The starting design is a 68-residue minibinder that rests its second and third helices, and the loop between them, against a DUF1857-domain-containing protein from Dothideomycetes. All structures and binding effects described here are computed, not measured.

Target sequence: MPVVIHCAYTEAVNPSGASPVLTRDQIWNGMQRKIRKAQDFVPIIDGCDVLEEKHTEVVREAHFMEFNGNPPKSVKEVCKSYYPTKVDFWQPDGTLITNTVSDGSSLEEADLNMTYTFEWRYPNVEEGSEDHKQKLEASRKGAKQAVHSSIEAMRRMASAGELD

Starting binder sequence: MIDDFEVYQFPDGSYVMSAELYKDPAAQAVLSSFLLLEAPINPDEFRRVYRRYVRRLDRRQRRAARRR

This is the structural model for those sequences.
């Protein structure tokens, strides 16, 4: 059986000193933009085409540029939105990636967390190997960066009035 | 755009980058691409992707400003 690594990372949306403070509506608008214009969040995506849109479901095709010796490719995802908290990204192989915004412990309006979950599939990695251990650590670091960079992209967009 | 920067990855997978670049949200997004794909951080590749991305963001910002 191919190795599958499940990992997740949570980051506070508005840590002390955050400017501007992101509202739940702004985060939701940012998540909707990520579905349709992923190139605004992910540098190696050149463009994104919405193929179908039905209420809360968007089928989009992301066009990846040539990167690190790998040729360009396109990936279709089915994005299912559950206003006002989460978006599920379904990949063709059945992989599910989730983006969720939740309240923090105080339940105050600005006390929000963003959590991403991943299911990384590695068909050429042996369970329990040193490579498997390295993939586990890399996956955790990648999840952290994905959440962090997404929040900072949303903060930049909010500063420019793009999430209202 | 940060024009003059350093980014390097050591053989053990650890990396360094200038503090100015580390604080740049666009650079963080590029870093995320390398880390998520487990790609070695090649300085020339990083620079190429970074410049392309910042130009893309700049074009988007200018279009949004014209609509106001």
């Amino acid at each position: 059986m191919p190795v599958v690594i499940h990992c997740a990372y949570t980051e506070a949306v508005n840590p002390s000193g955050a400017s501007p403070v992101l509202t739940r509506d702004q985060i939701w608008n940012g998540m909707q933009r990520k579905i349709r214009k992923a190139q605004d969040f992910v540098p190696i995506i050149d463009g994104c085409d919405v193929l179908e849109e039905k209420h809360t479901e968007v089928v989009r095709e992301a066009h990846f540029m040539e990167f690190n010796g790998n040729p360009p490719k396109s990936v279709k995802e089915v994005c299912k939105s559950y206003y006002p908290t989460k978006v599920d990204f379904w990949q063709p192989d059945g992989t599910l990636i989730t983006n969720t915004v939740s309240d923090g412990s105080s339940l105050e309006e600005a006390d929000l967390n963003m959590t991403y979950t991943f299911e990384w599939r590695y068909p050429n990695v042996e369970e329990g190997s040193e490579d498997h251990k390295q993939k586990l650590e890399a996956s955790r670091k990648g999840a952290k960066q994905a959440v962090h960079s997404s929040i900072e992209a949303m903060r930049r967009m909010a500063s420019a009035g793009e999430l209202d | 755009m940060i024009d003059d920067f350093e980014v390097y990855q050591f053989p053990d997978g650890s990396y360094v980058m200038s503090a100015e670049l580390y604080k740049d949200p666009a650079a963080q997004a590029v870093l995320s691409s390398f880390l998520l794909l487990e790609a070695p951080i090649n300085p020339d590749e990083f620079r190429r992707v970074y410049r392309r991305y910042v130009r893309r963001l700049d074009r988007r910002q200018r279009r949004a400003a014209r609509r106001r």

In the binder's second helix, Ala29, Val30 and Ser33 cover the target's Pro43–Ile44 loop, Phe34 and Leu37 meet target Phe67, and Gln28, Leu31, Ser32 and Leu35 gather around target Gln145. In the third helix, Val49 and Tyr53 also lie against target Pro43, while Arg52, Arg56 and Arg60 pair with acidic target side chains. Each variant carries replacements in the binder and is compared with the incumbent, the best design up to that point.

Q: What does Arg52Tyr, in the third helix, do?

A: Predicted affinity decreases, and the starting design remains the incumbent. Arg52 forms a salt bridge with target Asp46 and lies against target Met65. Tyrosine cannot supply the positive charge, which may account for the loss, though the variant has no reliably modelled placement to confirm this.

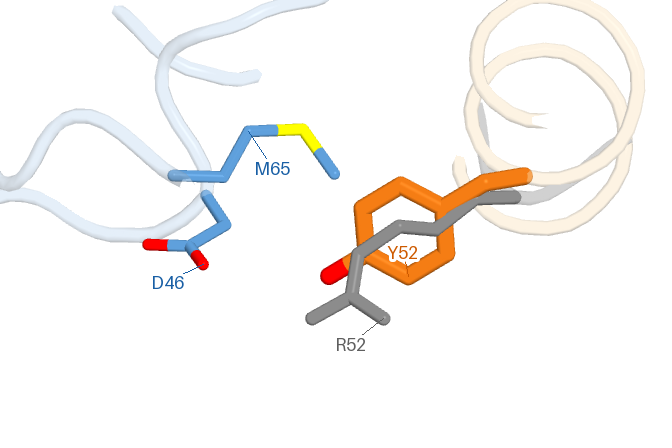
Arg52Tyr is shown with the old side chain in gray, the new one in orange, and target Asp46 and Met65 in blue. Throughout, dashed lines are the polar contacts of just the one model drawn; the text counts only contacts that most of the models share.

Q: How does Ser32Ala, in the second helix, fare?

A: It scores above the starting design and becomes the incumbent. Serine touches target Gln145, whereas alanine also reaches target Ala146. Nearby, binder Leu35 shifts from target Gln145 to Lys141 and Gly142, and binder Leu36 gains target Phe118. A small, nonpolar residue that favors helices probably suits this close approach better than a hydroxyl does.

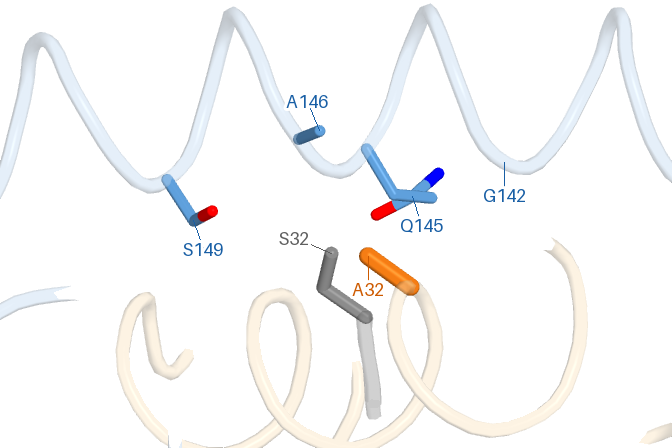
Ser32Ala appears beside target Gly142, Gln145, Ala146 and Ser149.

Q: What follows from Asp12Thr, in a binder loop?

A: Predicted affinity is essentially unchanged, so Asp12 stays. Neither residue makes a lasting contact with the target in this comparison, which may be why removing the charge matters little.

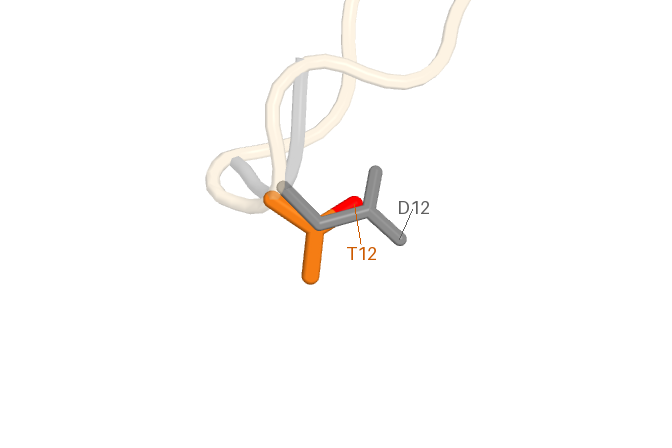
Asp12Thr is shown with no target residue near enough to draw.

Q: What happens when Arg48Leu and Tyr53Leu enter the third helix together?

A: The pair is predicted to destabilize the complex greatly and is dropped. In the incumbent, Arg48 hydrogen-bonds to the backbone of target Glu66, while Tyr53 bonds to the backbone of target Asp40 and rests on target Asp40 and Pro43. Leucine side chains can make neither bond. The variant cannot be placed with confidence, and this comparison does not separate the two replacements.

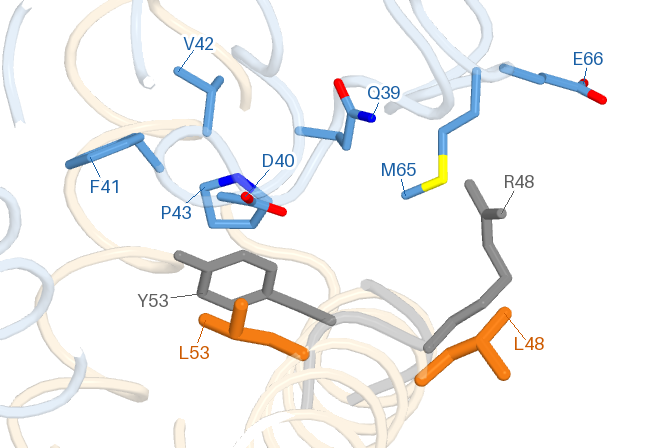
Tyr53Leu and Arg48Leu are drawn with target Gln39 through Pro43, Met65 and Glu66.

Q: How does Ser33Val in the second helix, combined with Arg48His in the third, compare?

A: Predicted affinity increases, and both replacements are carried forward. Ser33 touches only target Ile44, but valine spans target Pro43, Ile44 and Phe67. His48 gives up the bond to the target Glu66 backbone and merely grazes target Met65. Fuller coverage of a hydrophobic patch is a plausible reason for the gain, although this variant alone cannot assign the credit.

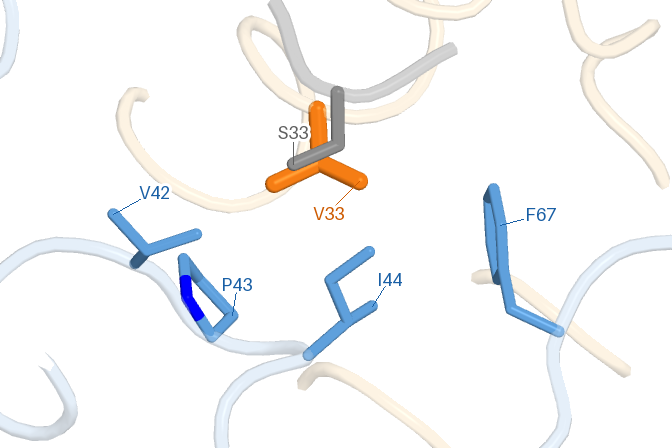
Ser33Val is shown among target Val42, Pro43, Ile44 and Phe67.

Q: What is the effect of Val49Phe, in the third helix?

A: The variant scores far below the incumbent. Val49 fits against target Pro43 and Phe67, on the same patch as binder Val33. Phenylalanine is also hydrophobic but much larger, so crowding is a likely cause, though no dependable model of the complex emerges.

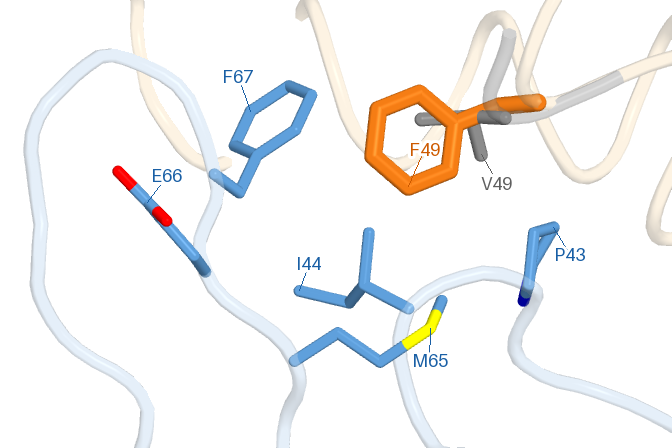
Val49Phe appears with target Pro43, Ile44, Met65, Glu66 and Phe67.

Q: How does Arg60Ile, farther along that helix, turn out?

A: It is predicted to destabilize the complex, and Arg60 is kept. The arginine sits near the like charge of target Arg33 but forms a salt bridge with target Asp40. Isoleucine still touches that aspartate without offsetting its charge. The lost attraction seems to outweigh any relief from repulsion.

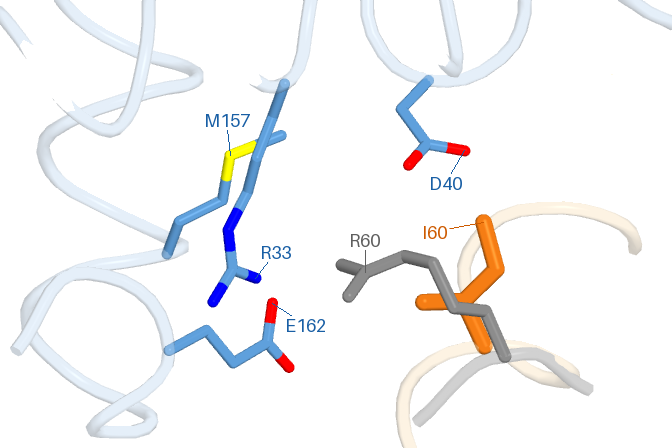
Arg60Ile is drawn near target Arg33, Asp40, Met157 and Glu162.

Q: What does Val49Glu do in the third helix?

A: Predicted affinity decreases sharply, so valine stays. The binder no longer settles into a clear position. Glutamate would bring a charge against nonpolar target Pro43 and Phe67, where shedding water is costly. Together with the phenylalanine result, this suggests that the site needs a side chain both compact and hydrophobic.

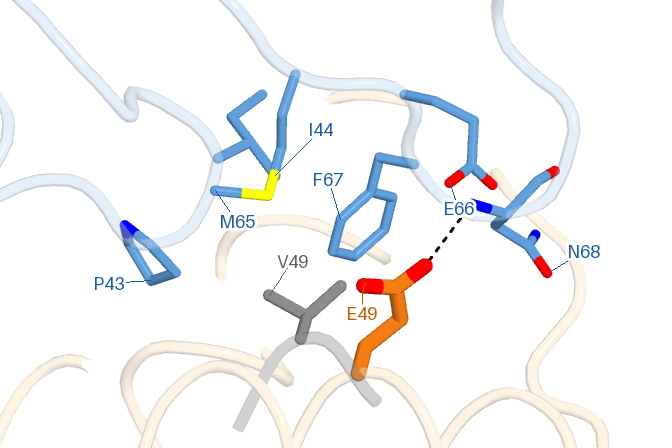
Val49Glu is shown with target Pro43, Ile44 and Met65 through Asn68.

Q: How does Tyr53Asn, one turn along, compare?

A: It scores far below the incumbent and is set aside. No trustworthy placement is found. Asparagine can form hydrogen bonds, but it is probably too short to reach the target Asp40 backbone as tyrosine does, and it has no ring to lay against target Pro43. Losing tyrosine could likewise explain the earlier double leucine result.

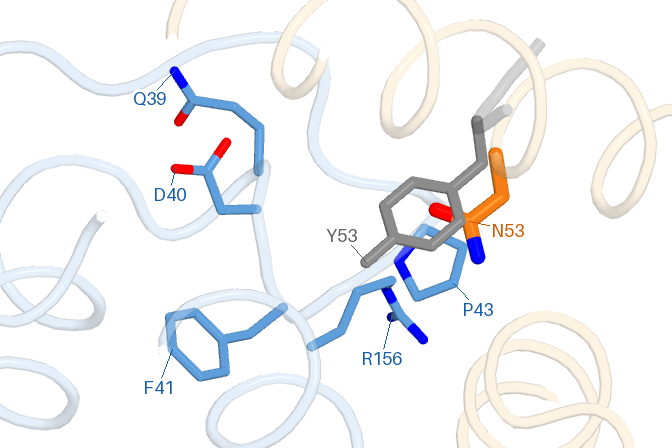
Tyr53Asn appears beside target Gln39, Asp40, Phe41, Pro43 and Arg156.

Q: What comes of Glu38Leu, in the loop between the two interface helices?

A: It is predicted to destabilize the complex strongly and is not retained. Glu38 lies against target Lys135 and Ala138, forming a salt bridge with the lysine. A bulky hydrophobic side chain may suit this turn poorly, but the variant's position is too uncertain for contacts to establish the cause.

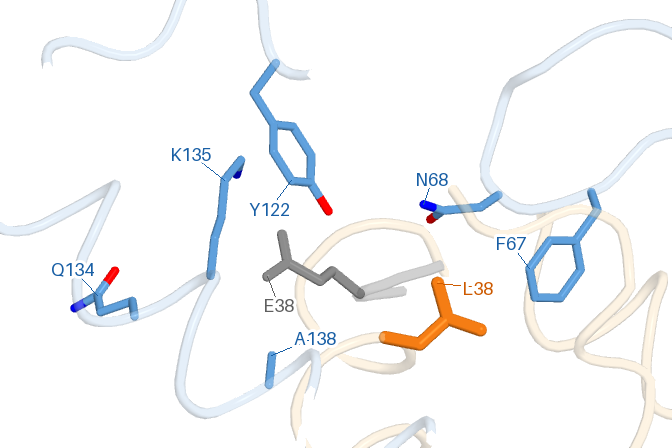
Glu38Leu, laid onto the earlier design's pose, is shown with target Phe67, Asn68, Tyr122, Gln134, Lys135 and Ala138.

Q: What about Leu35Pro, in the second helix?

A: Predicted affinity decreases steeply, and Leu35 remains. Leucine leans on target Gln145 in the incumbent, while the variant has no convincing bound arrangement. Proline lacks the backbone hydrogen used in helical bonding, so it may distort the stretch that presents binder Phe34, Leu36 and Leu37.

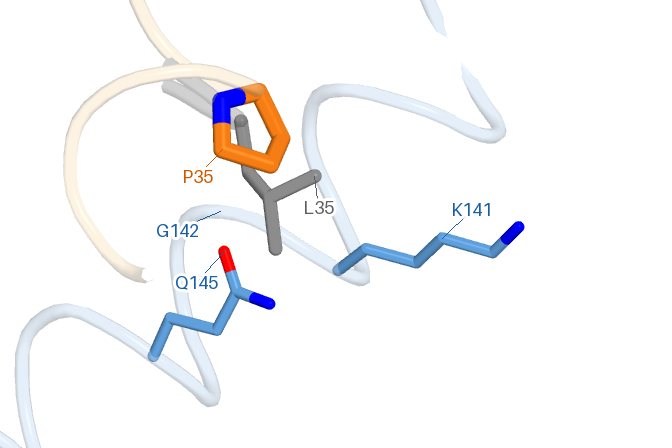
Leu35Pro is drawn next to target Lys141, Gly142 and Gln145.

Q: How do Ala32Leu and Leu37Tyr, both in the second helix, fare together?

A: The variant scores far below the incumbent, and neither is kept. Leu32 touches target Gly142 and Ala146 as well as Gln145, and Tyr37 touches target Ile44 as well as Phe67. However, binder Leu31 and Leu35 lose target Gln145, and binder Leu36 loses target Phe118. The larger side chains may gain their contacts by lifting their neighbors away, and either could be responsible.

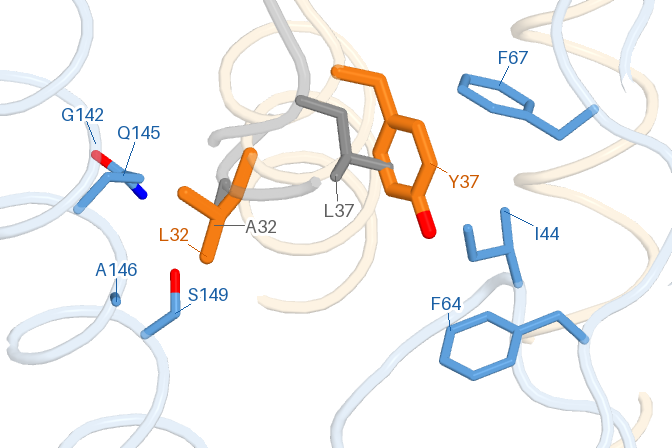
Ala32Leu and Leu37Tyr appear with target Ile44, Phe64, Phe67, Gly142, Gln145, Ala146 and Ser149.

Q: What results from Val33Met in the second helix with Arg56Thr in the third?

A: Predicted affinity decreases by a wide margin, leaving the incumbent in place. Methionine keeps target Pro43 and Ile44 but trades target Phe67 for Val42. Arg56 hydrogen-bonds to the target backbone at Gln39, Pro43 and Ile45 and pairs with target Asp46, whereas threonine only brushes target Gln39 and Asp40. Binder Gln28 also loses its hydrogen bonding to target Gln145. Removing the arginine network looks costly, but its share is not isolated.

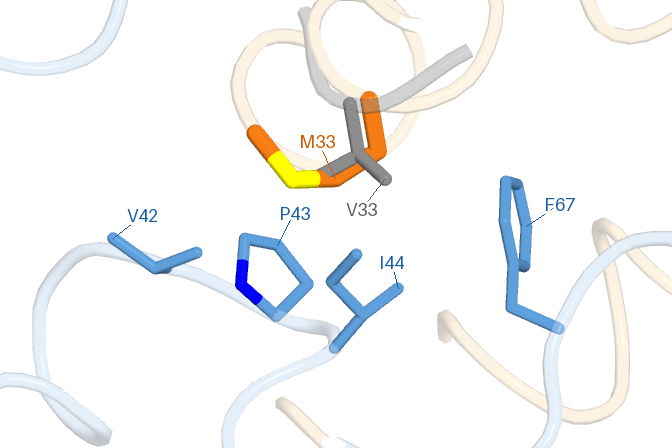
Val33Met is shown against target Val42, Pro43, Ile44 and Phe67.

Q: What does Gln28Asp, early in the second helix, change?

A: It is predicted to destabilize the complex, so glutamine stays. Gln28 has both side-chain and backbone hydrogen bonding with target Gln145. Aspartate keeps a bond to that residue and touches target Ser149, but the backbone bond disappears. Its negative charge, with no positive partner among these contacts, may be the drawback.

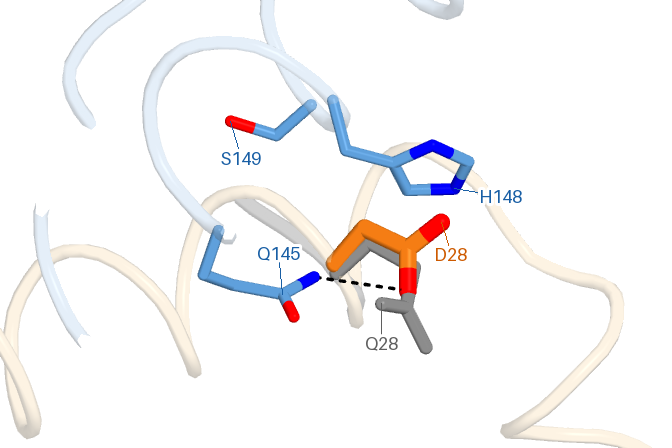
Gln28Asp is drawn beside target Gln145, His148 and Ser149.

Q: Where does Arg52Ser, in the third helix, rank?

A: It scores below the incumbent and is dropped. Serine loses the salt bridge to target Asp46 and hardly reaches target Met65. Binder Arg56 loses its own bridge to that aspartate too. Since both tyrosine and serine fall short, the position appears to favor a long, positively charged side chain.

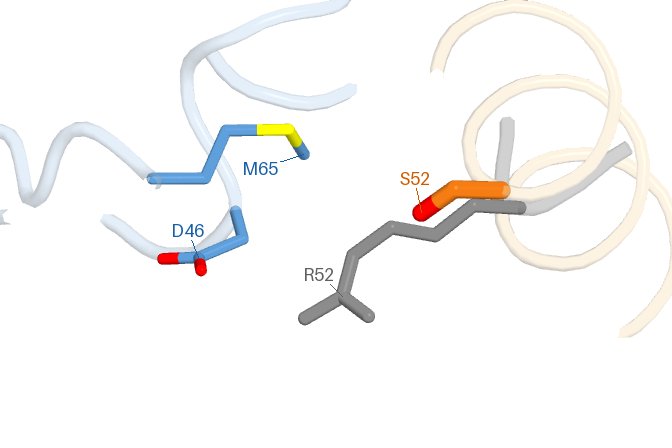
Arg52Ser appears with target Asp46 and Met65.

Q: What happens with Glu38Gly, in the connecting loop?

A: It is predicted to stabilize the complex and gives a new incumbent. The salt bridge to target Lys135 goes, and glycine makes a backbone hydrogen bond to target Tyr122. Binder Ala32 gains target Ala146, binder Leu35 moves from target Gln145 to Ala138, and binder Gln28 now touches target Gln145 without hydrogen bonding. Glycine's small size and flexibility may let the loop settle closer. The earlier leucine result therefore probably reflects bulk or backbone shape more than lost charge.

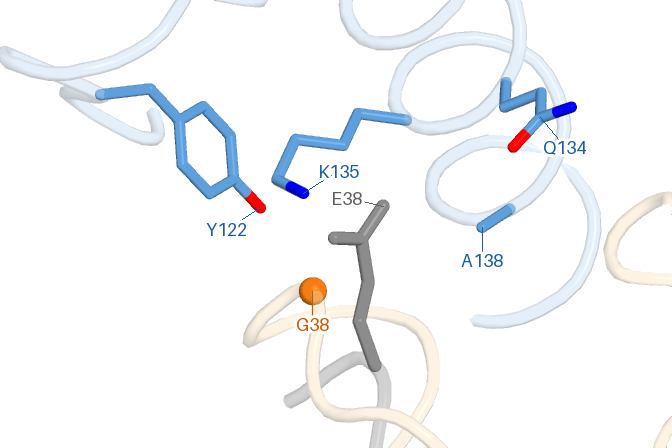
Glu38Gly is shown near target Tyr122, Gln134, Lys135 and Ala138.

Q: How does Pro25Leu in the second helix, paired with His48Gln in the third, perform?

A: Predicted affinity decreases greatly, and both are discarded. Pro25 rests on target Glu152, while His48 has only a glancing contact with target Met65. Proline may help shape the beginning of its helix, but with paired replacements and no reliable bound model, the cause remains open.

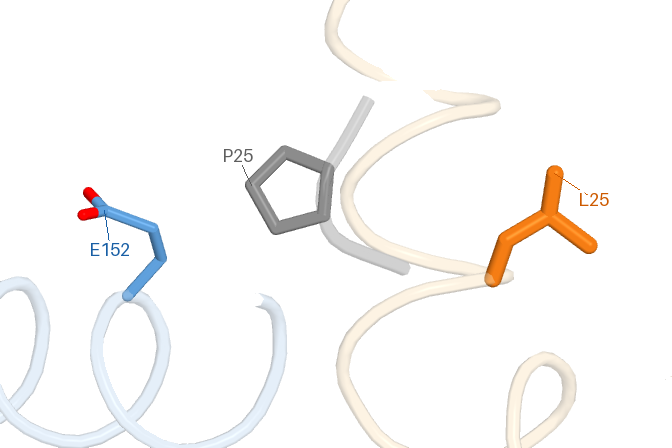
Pro25Leu, superimposed on the earlier design's pose, is drawn with target Glu152.

Q: What does His48Arg, restoring the starting residue, do?

A: The variant scores about level with the incumbent, so histidine stays. Arginine recovers the bond to the target Glu66 backbone, while binder Val49 loses contact with target Pro43 and Met65, and these effects may cancel. The tie suggests that Ser33Val supplied the earlier gain it shared with Arg48His.

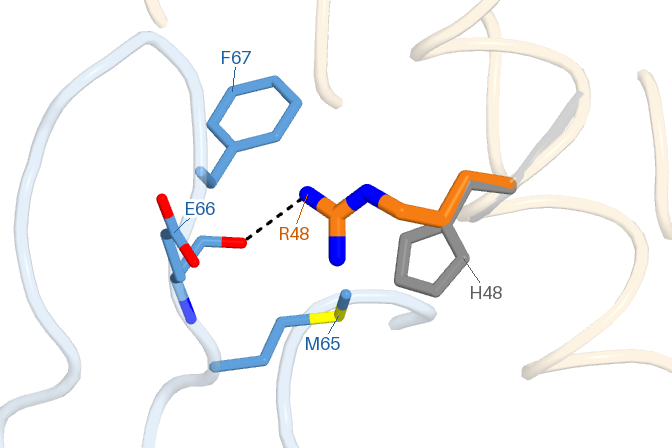
His48Arg appears beside target Met65, Glu66 and Phe67.

Q: How does Gln28Asn, in the second helix, compare?

A: Predicted affinity holds roughly steady, and Gln28 is retained. Both amides lie against target Gln145, although distant binder Arg68 loses its bond to the target Ala160 backbone. Asparagine is about the size of aspartate, which hints that charge was the trouble with Gln28Asp, though the incumbent has changed since then.

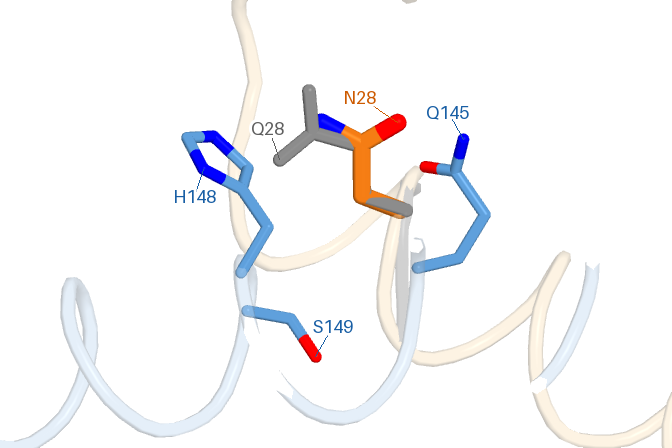
Gln28Asn is shown with target Gln145, His148 and Ser149.

The best design overall carries Ser32Ala, Ser33Val, Glu38Gly and Arg48His. It scores far above the starting design, and its interface is predicted with confidence.

Final binder sequence: MIDDFEVYQFPDGSYVMSAELYKDPAAQAVLAVFLLLGAPINPDEFRHVYRRYVRRLDRRQRRAARRR

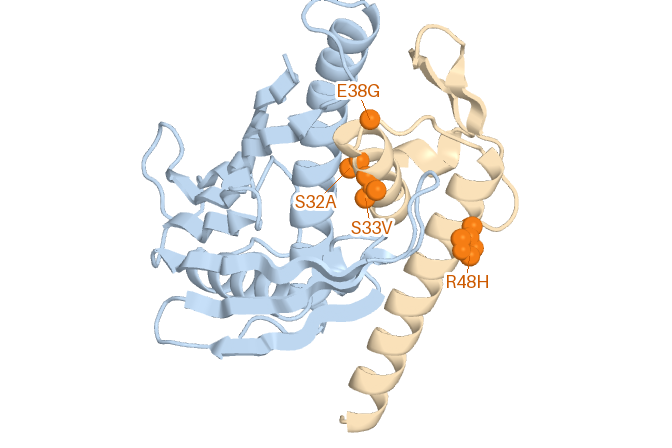
The whole final complex shows the target in pale blue and the binder in pale orange, with side chains that differ from the start as orange spheres.

Against this target, the predictions favor compact hydrophobic side chains over target Pro43, Ile44 and Phe67, with valine at binder positions 33 and 49. They favor a small alanine at binder position 32, facing target Gln145 and Ala146, and an unbroken second helix that carries binder Leu36 to target Phe118 and Trp120. In the following loop, glycine is preferred at position 38, where it bonds to target Tyr122.

Along the binder's third helix, the predictions favor Tyr53, which combines ring packing with a bond to the target backbone. They also favor arginines at 52 and 60, and probably 56, facing target Asp46, Asp40 and Glu162. There is more freedom at binder position 12 (aspartate or threonine), 28 (either amide) and 48 (histidine or arginine).

The choices to avoid, on these predictions, are bulk or charge at binder position 49, proline at 35, leucine at 38, aspartate at 28, and removal of Tyr53 or the arginines that pair with those target acids. Enlarging positions 32 and 37 together is also disfavored, so a replacement is best judged by the contacts its neighbors keep as well as by those it adds.